The target is a four helix bundle protein from Candidatus Magasanikbacteria.

Target sequence: MQDYHNLKLWKESLEFVKLVYRLVKMFPADEMYGLTSQLRRAAVSVMANVVEGRGKKTDKDFLKFLYISNGSLNECQCYFELAKELDYISEKQFDFIYKKSKEVGFLLYKLINSLSLQGQ

Starting minibinder sequence: SNEDAFNPEAPISDDELMEVVLDVMLYQARKKGVTSEEGIQRLIGIMRQVAKDHGVDQKVLEKYIAKFLEKLQ

Every structure here, and every gain, loss or tie in binding, was computed rather than measured.

## Mutant 1: Ala10→Trp

Ala10, in a binder loop, made a backbone hydrogen bond to the target's Arg22. According to the model, Ala10→Trp likely diminished binding, so the starting design remained the parent, the design on which the next mutant was built.

Tryptophan kept that bond, but contacts shifted elsewhere, and the binder's Gln28 lost its hydrogen bond to target Ala48. The bulky ring may have nudged the binder into a poorer fit.

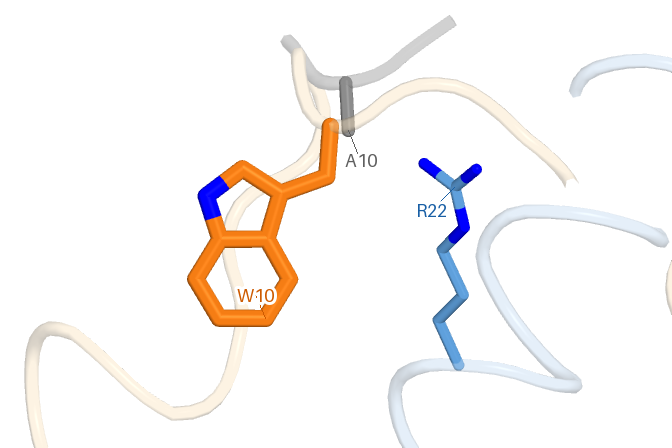
Ala10→Trp beside Arg22, with the old side chain in gray, the new one in orange and the target residue in blue. Only one of the repeated predictions is pictured each time, with dashes for its possible hydrogen bonds; only those that persist from model to model count as bonds in the text.

## Mutant 2: Gln28→Ile

Gln28, on the binder's first helix, touched the target's Val51 and hydrogen-bonded to the backbone of Ala48. With Gln28→Ile, predicted binding improved, and this became the parent.

Isoleucine gave up the hydrogen bond and rested against target Ala48, Val51 and Glu52. The alanine and valine offer a nonpolar surface, which probably suited a branched hydrocarbon better than a polar amide.

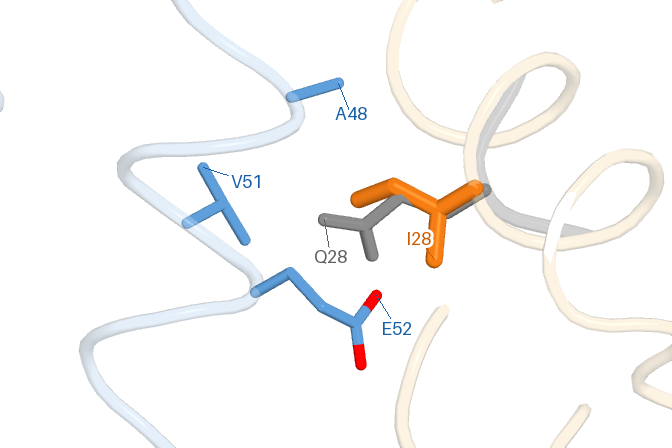
Gln28→Ile with the target's Ala48, Val51 and Glu52.

## Mutant 3: Pro8→Asp + Ile28→Pro

In the binder's loop, Pro8 leaned on target Phe96, while Ile28 covered the patch around target Val51. Pro8→Asp + Ile28→Pro was predicted to leave the binder holding on far less tightly, and was dropped.

Asp8 only grazed target Arg22, and Pro28 kept just the contact with Glu52. Both sites lost nonpolar contact, and proline tends to disrupt helices, so either mutation could have done the damage.

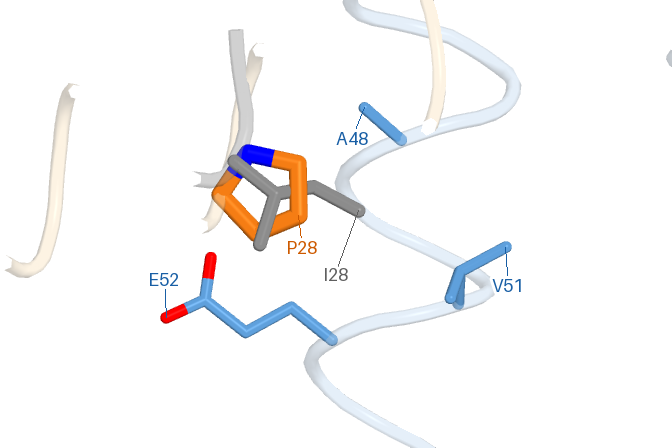
Ile28→Pro with the target's Ala48, Val51 and Glu52.

## Mutant 4: Tyr27→Phe + Lys31→Met

On the first helix, Tyr27 lay across the target's Val44, Ser45 and Ala48 and hydrogen-bonded to Ser45, while Lys31 just brushed target Ile68. Tyr27→Phe + Lys31→Met pushed predicted binding upward, and both mutations were carried forward.

Phe27 covered the same residues without the hydrogen bond, and Met31 found no steady partner. Shedding a hydroxyl and a charge may have made this face easier to bury, though neither mutation was tested alone.

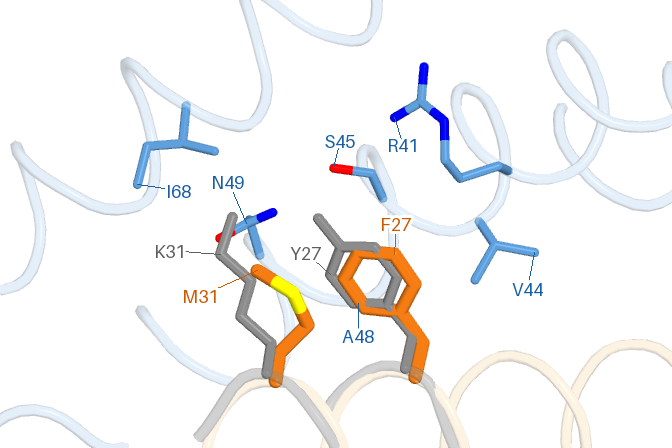
Tyr27→Phe + Lys31→Met with target residues including Val44, Ser45, Ala48 and Ile68.

## Mutant 5: Ala10→Ser

The binder's Ala10 still met target Arg22 through a backbone hydrogen bond. Carrying Ala10→Ser, the design was expected to bind about as well as the parent, which stayed in place.

Serine kept that bond and added another to Arg22. A hydroxyl bonds readily with water too, so the net gain may have been negligible.

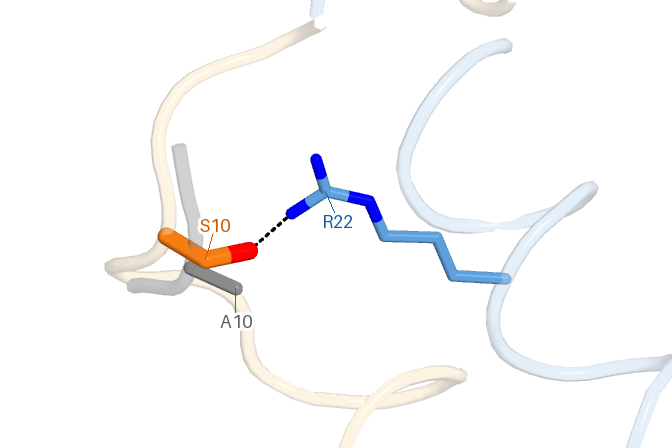
Ala10→Ser beside the target's Arg22.

## Mutant 6: Phe27→Leu

The binder's Phe27 sat over target Val44, Ser45 and Ala48. The model suggested that Phe27→Leu weakened binding, so phenylalanine stayed.

Leucine reached the same residues, and the binder's Glu19 even gained a salt bridge to target Arg40, so the contacts did not explain the loss. Perhaps a flat ring covered this surface more closely.

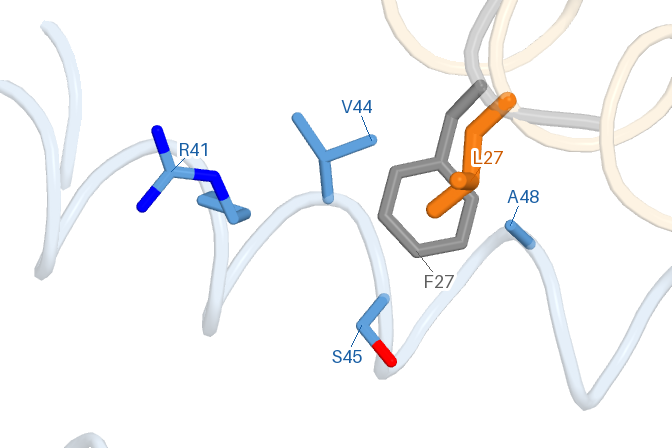
Phe27→Leu with the target's Arg41, Val44, Ser45 and Ala48.

## Mutant 7: Phe27→Tyr + Ile28→Val

Together, the binder's Phe27 and Ile28 spanned the target helix from Val44 to Glu52. With Phe27→Tyr + Ile28→Val, computed binding deteriorated relative to the parent, and neither was kept.

Tyrosine restored the hydrogen bond to target Ser45, while the shorter valine touched only Ala48, losing Val51 and Glu52. That lost reach is a plausible cause, but the returning hydroxyl could also have contributed.

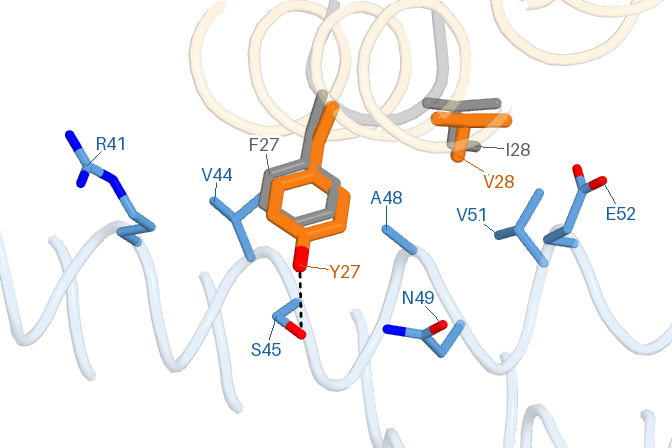
Phe27→Tyr + Ile28→Val with target residues including Val44, Ser45, Ala48, Val51 and Glu52.

## Mutant 8: Phe6→Val + Leu17→Met

The loop's Phe6 nestled among target Leu19, Arg22, Leu23, Met26, Gln93 and Phe96, and Leu17, on the first helix, touched target Leu14. In the prediction, Phe6→Val + Leu17→Met left the binder attached less tightly, so the parent stood.

Val6 merely skimmed target Leu23 and Gln93, whereas Met17 kept Leu14 and added Lys18. Removing the ring from its largely hydrophobic pocket seems the likelier cause, although the two effects were not separated.

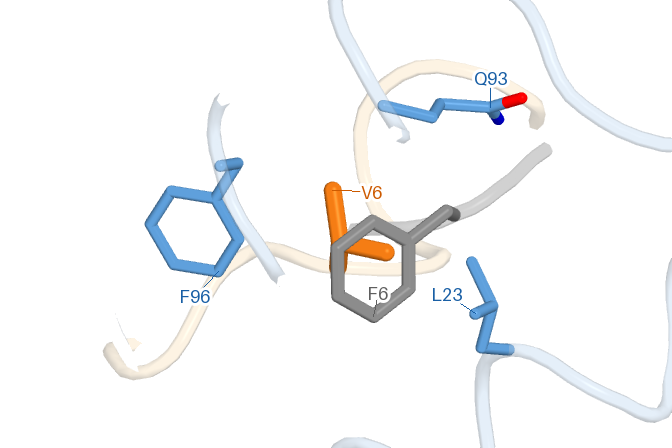
Phe6→Val, with the old binder laid onto the new pose, near the target's Leu23, Gln93 and Phe96.

## Mutant 9: Lys32→Ser

Lys32, on the first helix, had originally formed a salt bridge with target Glu52, but in the current parent they hardly met. Lys32→Ser moved modelled binding upward and gave a new parent.

Serine hydrogen-bonded to Glu52, and the binder's Met31 settled against target Asn49. Removing a long, poorly engaged lysine may have let this part of the helix sit more comfortably.

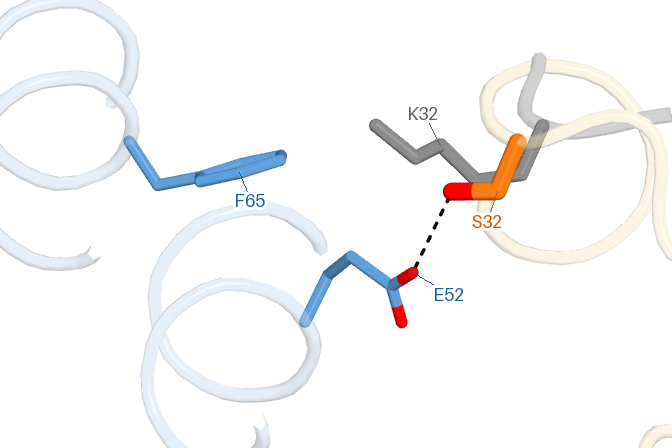
Lys32→Ser with the target's Glu52 and Phe65.

## Mutant 10: Leu17→Phe

The binder's Leu17 rested against target Leu14. With Leu17→Phe, the design was predicted to be a weaker binder than the parent, and was set aside.

The ring still touched Leu14 but found nothing new, and the binder's Phe27 lost a contact it had acquired with target Arg41. The extra bulk may have shifted the helix.

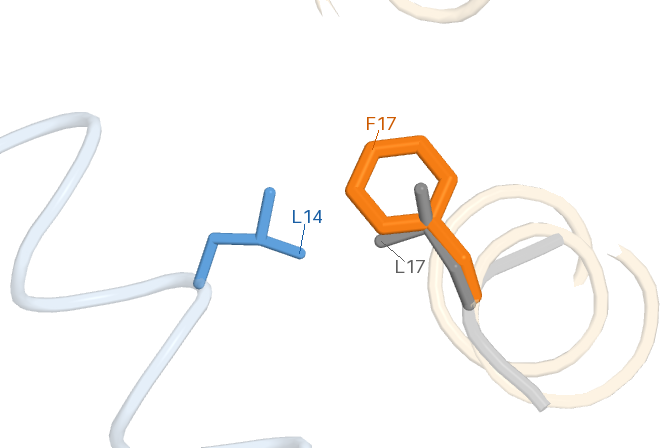
Leu17→Phe beside the target's Leu14.

## Mutant 11: Phe27→Trp

In the parent, Phe27 contacted target Arg41, Val44, Ser45 and Ala48. Going by the model, Phe27→Trp likely reduced binding, and phenylalanine again stayed.

Tryptophan traded Arg41 for Asn49, while the binder's Met31 lost its contacts with target Asn49 and Glu52. The larger ring probably crowded out its neighbor. Taken with the leucine result, this suggested a site sensitive to both size and shape.

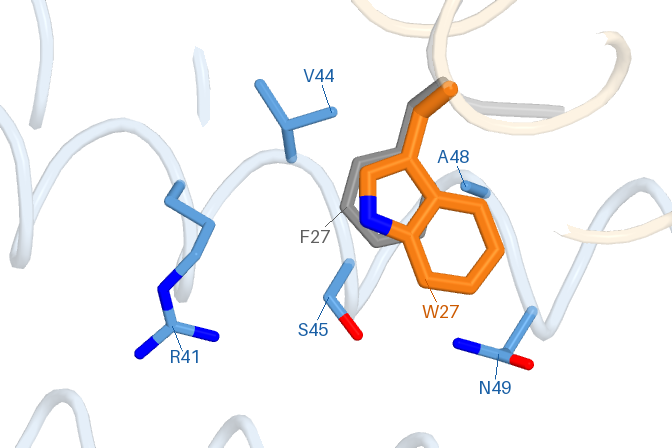
Phe27→Trp with the target's Arg41, Val44, Ser45, Ala48 and Asn49.

## Mutant 12: Glu16→Arg

Glu16, on the first helix, lay against target Arg22 and formed a salt bridge with it. Under Glu16→Arg, predicted binding was essentially unchanged, and the parent was retained.

The bridge disappeared and arginine sat near the target's like-charged Lys25, while the binder's Leu17 gained contact with target Lys18. Water may have screened these charges, or the new contact may have offset the loss.

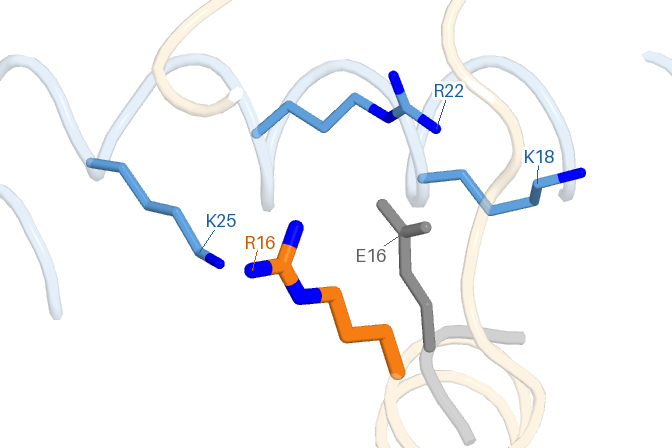
Glu16→Arg with the target's Lys18, Arg22 and Lys25.

## Mutant 13: Asn7→Gln

The loop's Asn7 made a backbone hydrogen bond to target Arg22. Asn7→Gln was expected to leave the design binding about as tightly, and was not adopted.

Glutamine preserved the bond, which presumably did not depend on side-chain length. The binder's Phe27 lost touch with target Arg41 here too, so that loss alone was unlikely to explain the Leu17→Phe result.

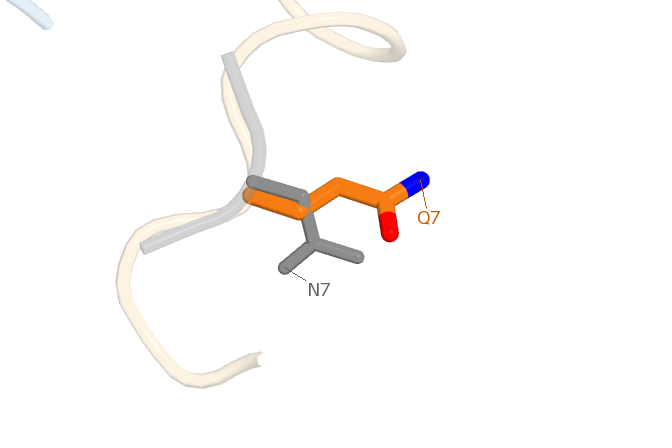
Asn7→Gln, with no target residue close enough to be drawn.

## Mutant 14: Asn7→His

Asn7→His put a ring at the same binder position, whose link to target Arg22 ran through the backbone. It moved computed binding basically nowhere, and asparagine stayed.

The backbone bond survived again. Asparagine, glutamine and histidine performed alike, suggesting that the path of the loop mattered more here than the side chain.

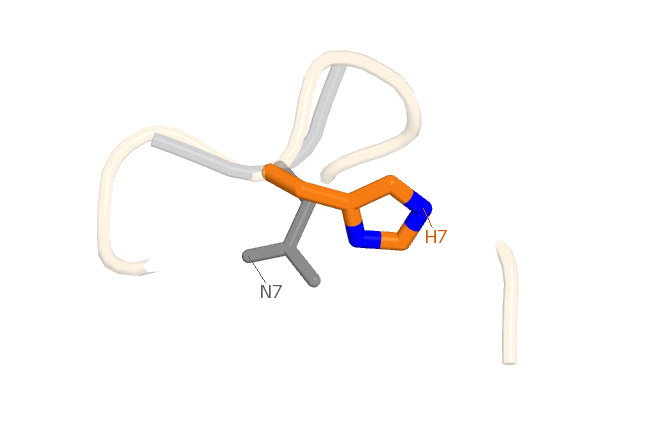
Asn7→His, with no target residue near enough to appear.

## Mutant 15: Ser32→Leu

The binder's Ser32 hydrogen-bonded to target Glu52. Carrying Ser32→Leu, the design was predicted to bind much like the parent, so serine remained.

Leucine leaned on target Ala48 and Glu52, while the binder's Met31 lost Asn49 and Glu52. New contacts may have balanced lost ones. Serine's hydrogen bond was evidently replaceable, so the earlier gain may have come mostly from removing lysine.

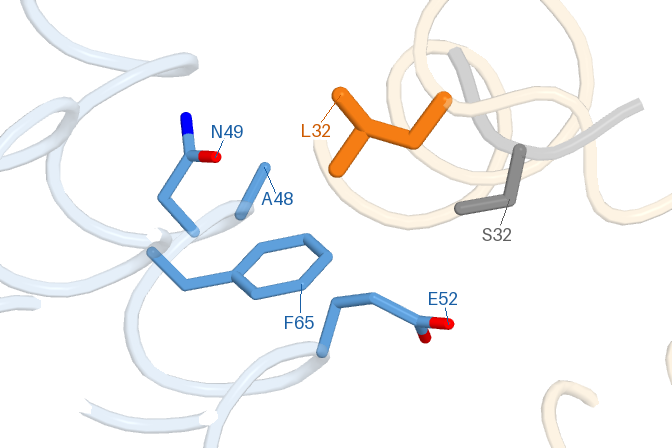
Ser32→Leu with the target's Ala48, Asn49, Glu52 and Phe65.

## Mutant 16: Asp23→Ser

Asp23, on the first helix, touched target Tyr21 and hydrogen-bonded to it. The model indicated that Asp23→Ser likely had no real effect on binding, and the parent was kept.

Serine made less contact but maintained the hydrogen bond, so a small neutral partner for Tyr21 was apparently enough.

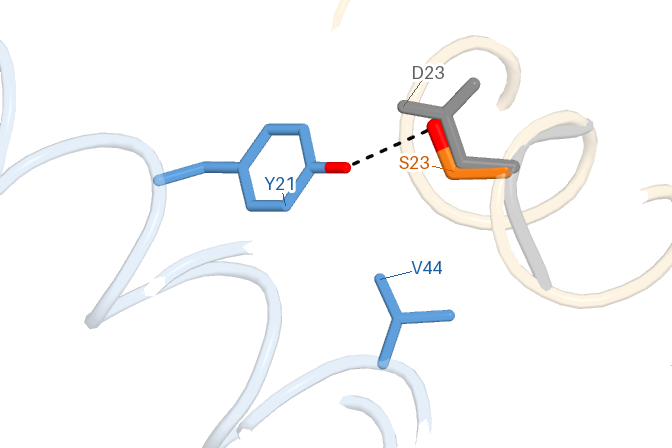
Asp23→Ser with the target's Tyr21 and Val44.

## What this target wants

The best design carried Tyr27→Phe + Gln28→Ile + Lys31→Met + Lys32→Ser. It was predicted to bind far better than the starting design, with a confidently modelled interface.

Final sequence: SNEDAFNPEAPISDDELMEVVLDVMLFIARMSGVTSEEGIQRLIGIMRQVAKDHGVDQKVLEKYIAKFLEKLQ

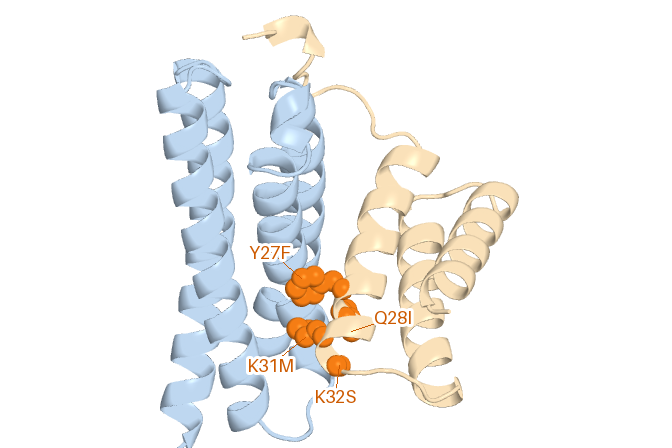
The final complex, with the target in pale blue, the binder in pale orange and the side chains that differ from the start as orange spheres.

The predictions favor a closely fitted, mostly nonpolar helix face against the target's stretch from Arg41 to Glu52. That means phenylalanine at binder position 27, where leucine and tryptophan both fell short, and isoleucine at 28 to reach target Ala48, Val51 and Glu52. Met31 extended this face, and serine or leucine suited position 32 better than lysine. Earlier in the helix, the binder's Leu17 met target Leu14, and the unmutated Val20 and Val24 added nonpolar contact.

In the binder's loop, the predictions favor keeping Phe6 among target Leu23, Met26 and Phe96, with Pro8 alongside, although both were changed only in double mutants. Binder positions 7, 10 and 11 held target Arg22 through backbone hydrogen bonds. Polar side chains were more negotiable, with the polar swaps at 7, 10, 16 and 23 making little predicted difference.

The changes to avoid are oversized rings at binder positions 10, 17 and 27 and, on the evidence of the double mutants, probably a small residue at 6, aspartate at 8, and valine or proline at 28.